Substitutions in a minibinder against a nucleotidyltransferase domain protein

The target was a nucleotidyltransferase domain-containing protein from Pseudomonadota. Its site centered on a largely hydrophobic loop flanked by charged residues, which a 94-residue minibinder faced with its second and third helices. All structures and outcomes here were computed, and none was measured in an experiment.

Target sequence: MDTGLSPQVVEKILTEFRKFPQLETAILYGSRALGTYKAGSDIDLSFLGKDLNQELVWKVSEALDDTLLPYVFDLSLLETIDNPDLKDHITRVGVVFYQREQHGCQPLTTRHEDS

Starting binder: GRTFREAFERALQDPDFKEIAREFAEVLEAKTPEEFNHIKIKLFRLFRRYKDELGLPDSEYRRLERLARSNKPEDRAALLPIYEELREAVRAAQ

Folding the sequences together gives this model.
């Protein structure tokens, strides 16, 4: 919701994500999800996708870098995170930043959703 | 030669440059000198991508690249006034 990122910045990021059909969901966590961010805070994202692998995450990282947006992106695959406390934190605190349309749906965090 | 301020004022007429320069200016204002090292290469690449809009000579881009890739404190010190001019030009254009 309030990530501290302008709608124009968000749209630039989402435009890059749409280029990767294997990227199904991006979960924002960390200070921007908690509302404790500063203007230059990192953008912490964890990805879900049936056919998503680390090589594709690196390609997403390259695409975001080419936007020249002045942020550090911390990108991960949720399924490969070994730290259970971090994984639980992302699941509980994370905000869905991006969801591919019409995909089957396992939203990790819905603060107001009951479906 | 064109000054950096004149180059930025010219480039800010391009709406794509203006939009991303605003984001850089905001982020740069919030950064400590140490945090600045994380984005200086991106800022150089921004200047290179908008080279035609900026109109600076090629030698200046080679100098900016050398400074941006350097770990030396004096090279960081040489970049900071240039980035301050960008912030001021962005602020004046709002």
């Amino acid at each position: 919701m309030d990530t501290g990122l302008s709608p124009q910045v968000v749209e630039k990021i989402l435009t890059e994500f749409r280029k990767f059909p294997q990227l199904e969901t991006a979960i924002l966590y960390g200070s921007r999800a908690l509302g404790t961010y500063k203007a230059g805070s990192d953008i912490d994202l964890s990805f879900l996708g049936k056919d998503l692998n680390q090589e594709l995450v690196w390609k997403v990282s390259e695409a975001l870098d080419d936007t020249l947006l002045p942020y550090v992106f911390d990108l991960s695959l949720l399924e490969t995170i070994d730290n259970p406390d971090l994984k639980d934190h992302i699941t509980r605190v994370g905000v869905v930043f991006y969801q591919r349309e019409q995909h089957g749906c396992q939203p990790l965090t819905t603060r107001h959703e009951d479906s | 030669g064109r000054t950096f301020r004149e180059a930025f004022e010219r480039a800010l007429q391009d709406p794509d440059f203006k939009e991303i320069a605003r984001e850089f200016a905001e982020v740069l204002e919030a950064k400590t000198p140490e945090e600045f090292n994380h984005i200086k290469i991106k800022l150089f690449r921004l200047f290179r991508r908008y080279k035609d809009e900026l109109g600076l000579p090629d030698s200046e881009y080679r100098r900016l690249e050398r400074l941006a890739r350097s770990n030396k404190p004096e090279d960081r010190a040489a970049l900071l006034p240039i980035y301050e001019e960008l912030r001021e030009a962005v602020r004046a254009a709002q």

The target loop comprised L68, L69, P70 and Y71, with the acidic D65 and D66 just before it and V9 and K12 on a nearby helix. Each variant was built from and compared with the best design so far, the incumbent.

The first substitution was K to W at position 42 in the binder's third helix, where lysine hydrogen-bonded to the backbone of target L69 and Y71. It lowered predicted affinity sharply. No reliable bound arrangement emerged, possibly because a rigid indole was too bulky to fit against the loop.

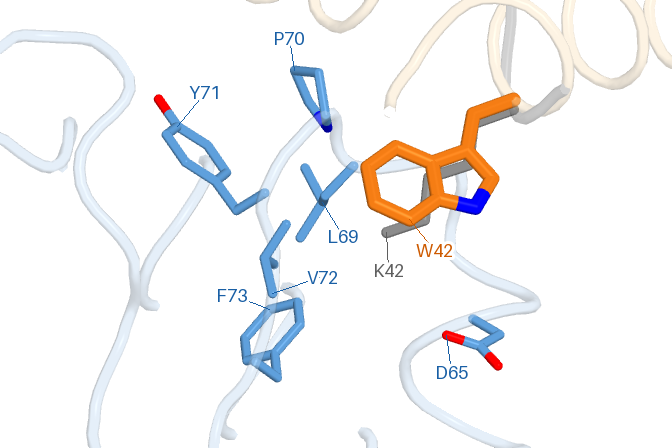
K to W at position 42 near target D65 and L69 to F73, with the old side chain gray, the new one orange and target residues blue. Only one of the repeated predictions is pictured each time, with dashes for its possible hydrogen bonds; the description keeps to bonds found in a majority of the models.

Next came F to N at position 24 in the second helix, where the ring rested on target L68 and P70. The modelled interaction suffered badly, and the binder could not be placed with confidence. A small polar amide was probably a poor cover for those nonpolar side chains.

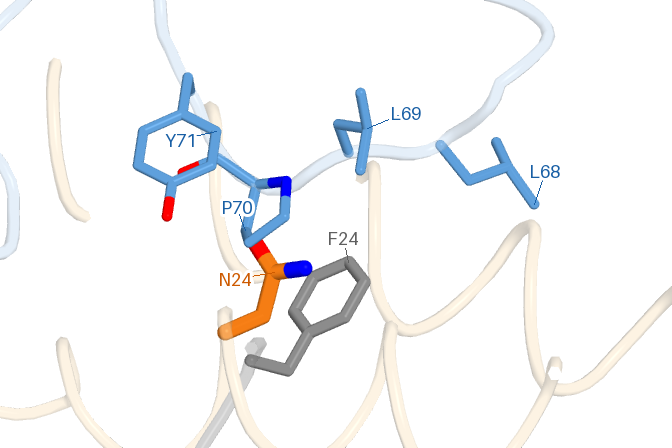
F to N at position 24, overlaid on the earlier design's pose, with target L68 to Y71.

R to M at position 49, in the third helix, replaced an arginine that touched target L68 and hydrogen-bonded to the D66 backbone. The effect on predicted binding was about neutral, so arginine stayed. Methionine kept the L68 contact, while the hydrogen bond disappeared along with salt bridges from binder E19 and R45 to target K12 and D65, respectively. Nonpolar contact seemed sufficient here.

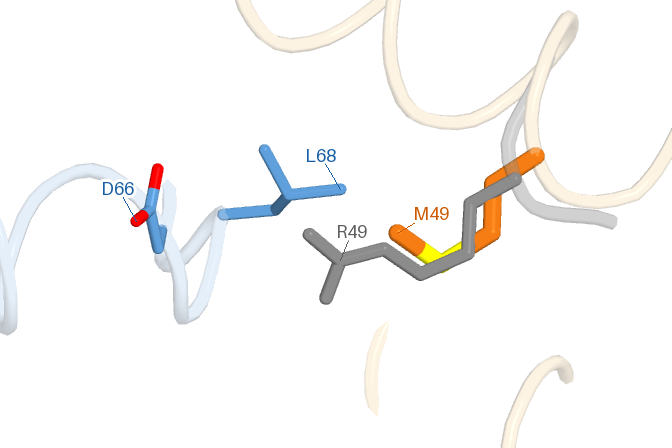
R to M at position 49 beside target D66 and L68.

One turn back, R to P at position 45 removed an arginine that paired with target D65 and D66 and leaned on L68. The prediction was strongly unfavorable, with no dependable complex. Proline cannot form those salt bridges and lacks the backbone NH that a helix uses, so it may have disrupted both.

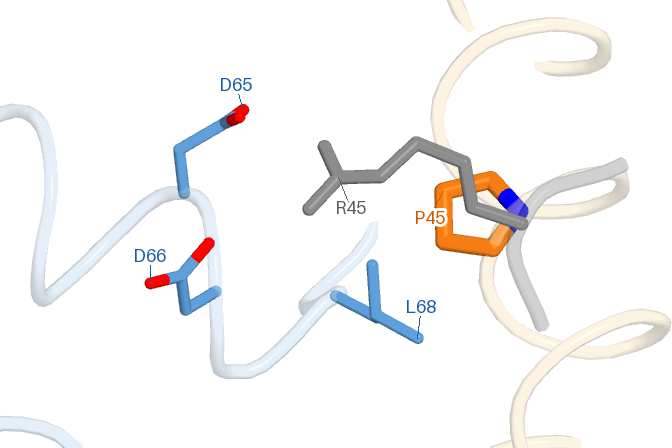
R to P at position 45, overlaid on the earlier design's pose, with target D65, D66 and L68.

E to A at position 23, in the second helix, shortened a side chain that lay against target V9 and P70 and hydrogen-bonded to Y71. This cut expected affinity greatly and left the binding mode uncertain. Alanine probably offered too little reach and no polar group for this spot.

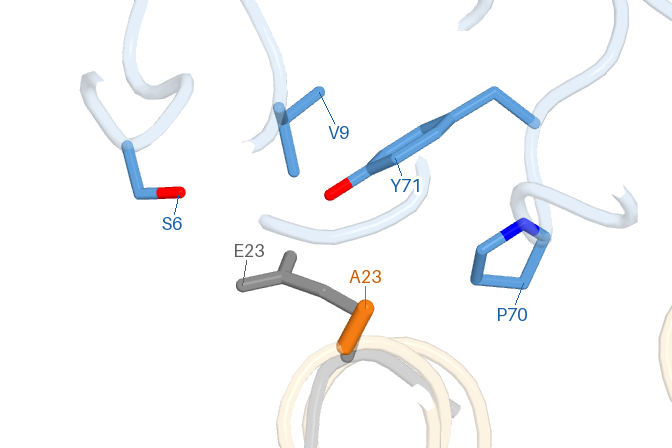
E to A at position 23, overlaid on the earlier design's pose, with target S6, V9, P70 and Y71.

Still on the starting design, I to L at position 39 altered a third-helix contact with target P70. The predicted interaction benefited, and this variant became the incumbent. Leucine also touched P70, while binder F24 lost contact with target L68, so the contacts did not explain the gain. Leucine's greater preference for helices may have contributed.

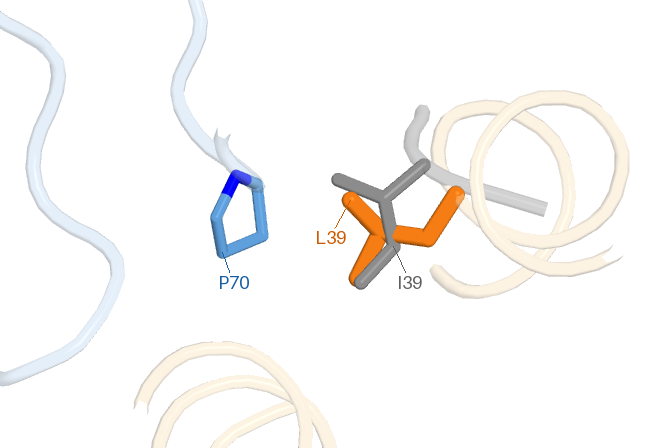
I to L at position 39 beside target P70.

E to S at position 19 replaced a second-helix glutamate that, in this incumbent, rested against target Q8. The effect on computed binding was favorable, and serine was carried forward. It hydrogen-bonded to target K12, suggesting that a short polar side chain suited this edge of the site.

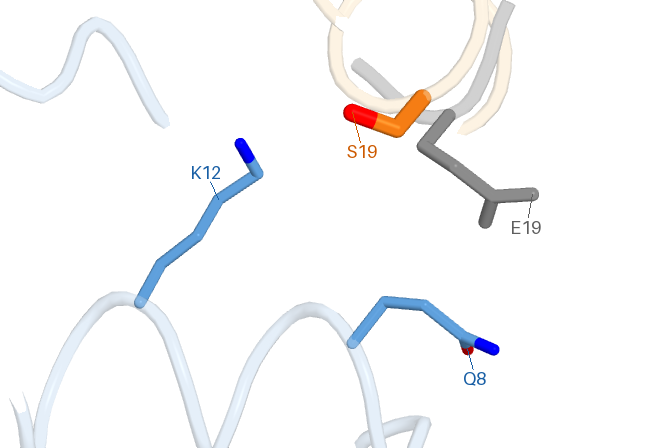
E to S at position 19 with target Q8 and K12.

R to K at position 49 revisited the arginine touching target L68 and the D66 backbone. There was essentially no predicted effect, and the incumbent stood. Like methionine, lysine retained only the L68 contact, presumably through its hydrocarbon stem.

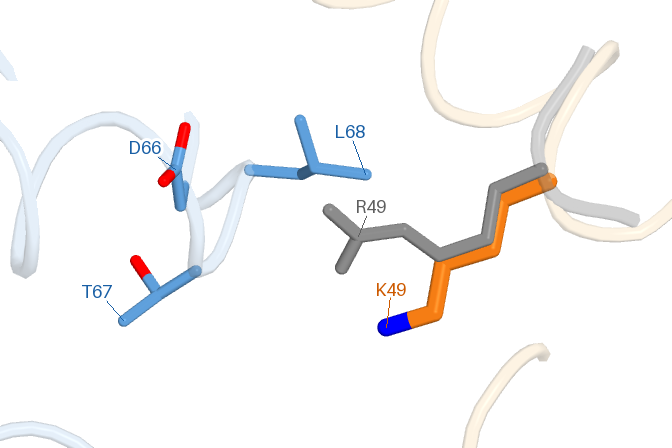
R to K at position 49 with target D66, T67 and L68.

F to W at position 24 enlarged a ring whose only steady partner by then was target P70. It raised predicted affinity and was kept. Tryptophan lay against target L69 and P70 and hydrogen-bonded to the L68 backbone. Binder I20 also reached target L69, and binder E23 gained a hydrogen bond to target S6. The indole likely suited the loop by combining a broad nonpolar face, which asparagine lacked, with a hydrogen-bond donor, which phenylalanine lacked.

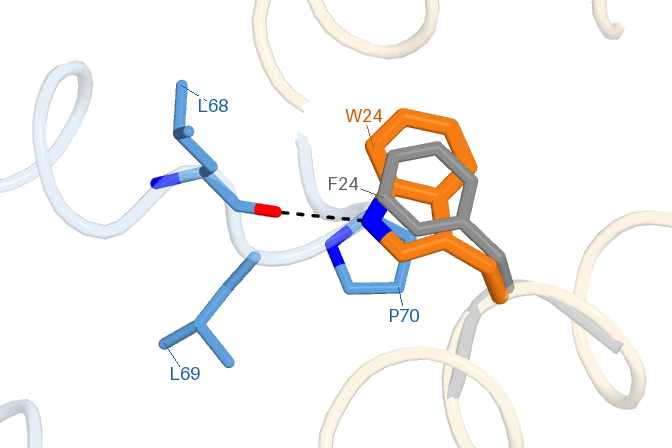
F to W at position 24 with target L68, L69 and P70.

The next variant combined E to D at position 23, K to I at position 31 and E to A at position 85. Binder E23 had touched target V9 and P70 and hydrogen-bonded to S6 and Y71. Binder K31, in a loop, had touched target G40 and bonded to its backbone, while E85, in the binder's fifth helix, had no lasting target contact. The modelled interaction benefited, and all three were carried forward.

The aspartate formed a salt bridge with target K12 and sat against V9, L69 and P70. The isoleucine only grazed target A39 and G40, and the alanine had no steady partner. Binder S19, V27 and E35 picked up contacts with target K12, Y71 and G40, respectively, the first restoring a hydrogen bond seen earlier, while binder V27 and A30 let go of target G40 and A39. The new charge pair was a plausible cause, but no substitution was tested alone.

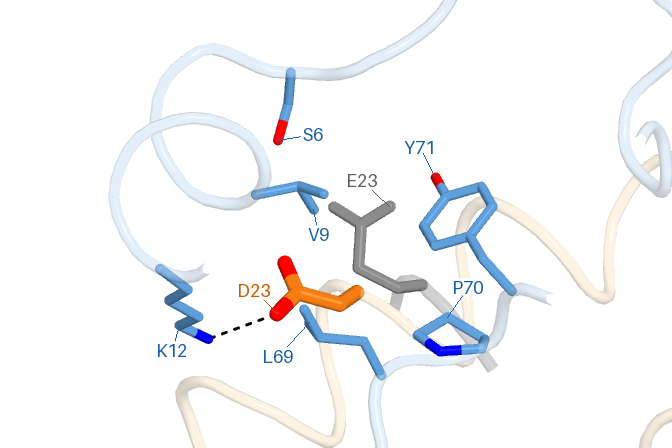
E to D at position 23 with target S6, V9, K12 and L69 to Y71.

L to I at position 64 changed a fourth-helix residue with no persistent target contact. The effect on predicted binding was roughly neutral, and leucine stayed. Isoleucine made no steady contact either, which probably explained the indifference, although binder D23 lost touch with target L69.

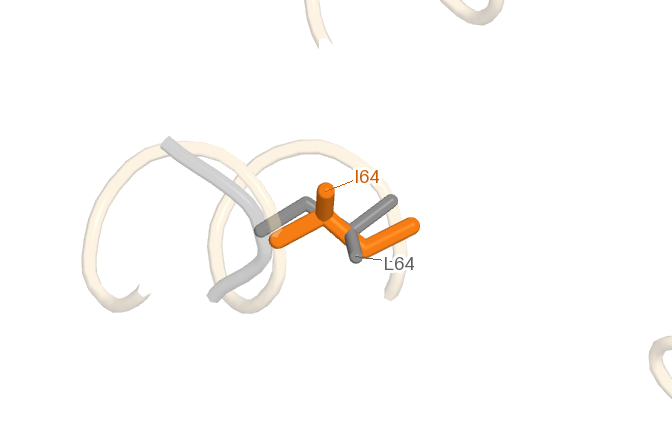
L to I at position 64, with no target residue near enough to draw.

G to S at position 1 altered the binder's N-terminus, also away from the interface. The prediction showed no real effect, so glycine remained. Serine found no partner, and the loss of the salt bridge between binder R45 and target D65 appeared tolerable.

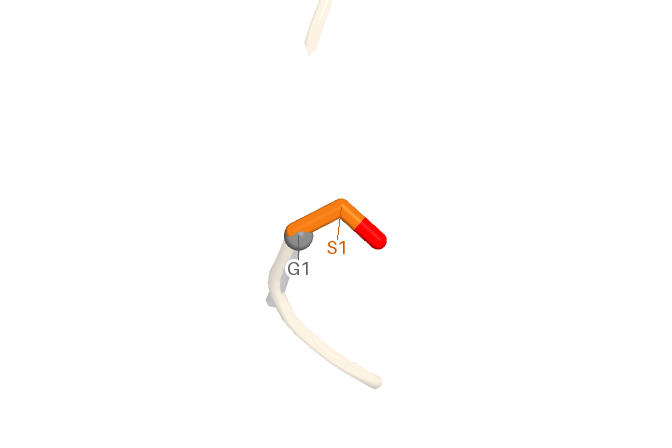
G to S at position 1, with no target residue in drawing range.

Three third-helix substitutions then came together: L to I at position 39, K to T at position 42 and L to F at position 46. Binder L39 had covered target P70 and Y71, and binder L46 had touched target L68. The lysine had paired with target D65, touched L68 and bonded to the L69 and Y71 backbone. The set left expected affinity about unchanged and was not adopted.

Isoleucine and phenylalanine kept their predecessors' partners, whereas threonine retained only target L68. Binder I31 settled onto target G40, while binder I20 lost target L69 and binder R45 lost its bridge to target D65. Unless the other changes compensated, the lysine's polar bonds were dispensable, which pointed to bulk as tryptophan's problem at that position.

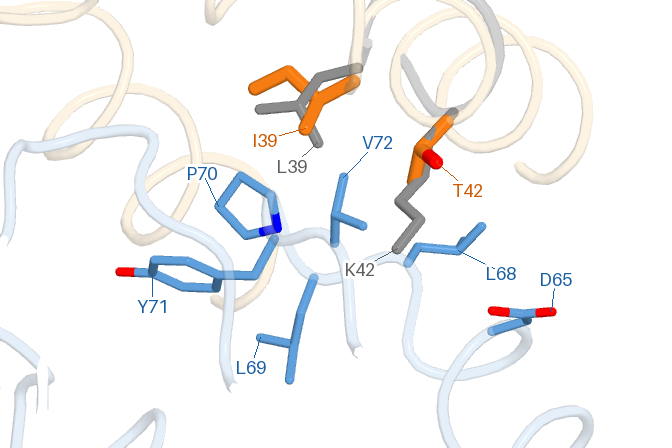
K to T at position 42 and L to I at position 39, with target D65 and L68 to V72.

R to K at position 49 was then retried, now that the arginine had a salt bridge with target D66 besides its backbone bond and L68 contact. The computed interaction was largely unaffected, and arginine stayed. Lysine again held only L68, suggesting that even the salt bridge added little.

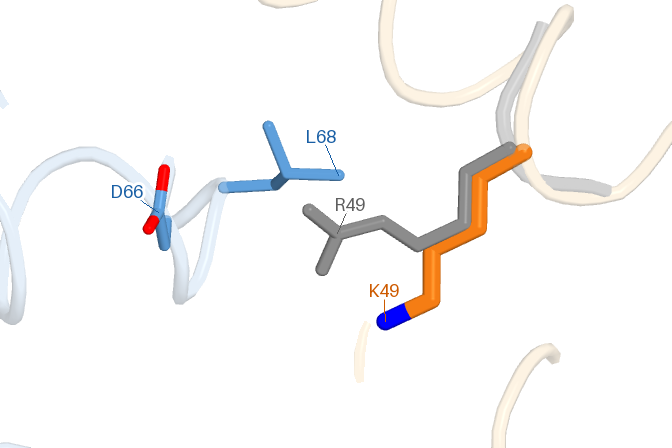
R to K at position 49 beside target D66 and L68.

Another variant carried E to Q at position 26, A to Q at position 30 and R to Q at position 45. The first two residues, in the second helix, had only brushed target S6 and A39, respectively, while the arginine had paired with target D65 and covered L68. The effect on predicted binding was detrimental, and the set was dropped. Binder Q30 made fuller contact with target A39, but binder Q45 lost the salt bridge and scarcely reached target L68. Since that bridge had vanished harmlessly before, weaker packing on L68 was a likelier cause, though the three substitutions were not separated.

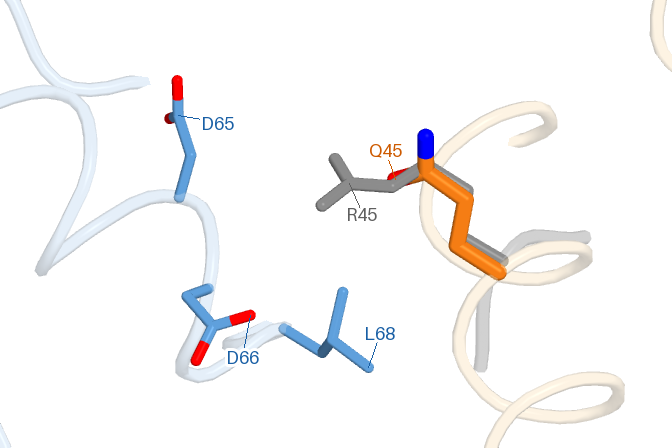
R to Q at position 45 with target D65, D66 and L68.

S to P at position 19, D to G at position 23 and L to F at position 39 were also tried together. Serine and aspartate had both engaged target K12, aspartate had also touched V9, L69 and P70, and leucine had covered P70 and Y71. The prediction was heavily unfavorable. Proline and glycine only skimmed the target, neither holding K12, and phenylalanine kept just P70. Binder I20 and E35 also lost target L69 and G40. Two helix-weakening residues a turn apart may have destabilized the second helix, although the phenylalanine could have shared the blame.

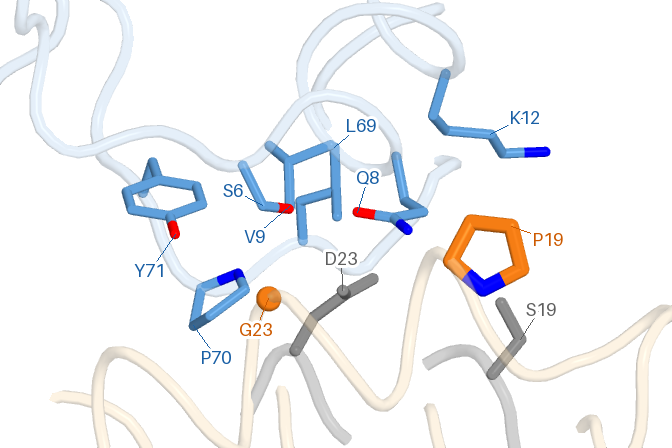
D to G at position 23 and S to P at position 19, with target S6, Q8, V9, K12 and L69 to Y71.

The best design overall therefore carried S19, D23, W24, I31, L39 and A85. It had a confidently modelled interface and was predicted to bind far better than the start.

Final binder: GRTFREAFERALQDPDFKSIARDWAEVLEAITPEEFNHLKIKLFRLFRRYKDELGLPDSEYRRLERLARSNKPEDRAALLPIYEALREAVRAAQ

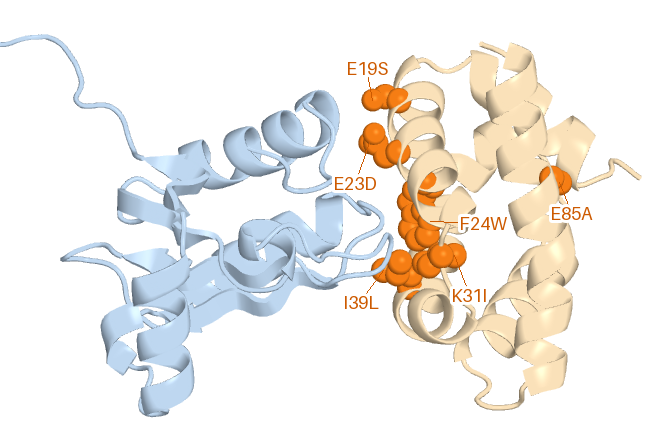
The final complex, with the target pale blue, the binder pale orange and side chains that differ from the start as orange spheres.

Against this target, the predictions favored nonpolar cover over the L68 to Y71 loop, supplied by binder I20, W24, V27, L39 and L46. Position 24 did best with a large ring able to donate a hydrogen bond, and position 39 preferred leucine to isoleucine when changed alone. Facing target K12, the favored design had a small polar residue at 19 and an acidic one at 23. Binder K42, R45 and R49 lay across target L68 while reaching D65 or D66, and their packing seemed more important than any single salt bridge.

The predictions argued against a bulky ring at 42, a small polar residue at 24, stripping the side chain at 23, giving up arginine's reach at 45, and putting proline or glycine in the contacting helices. Conservative substitutions away from the site made little predicted difference.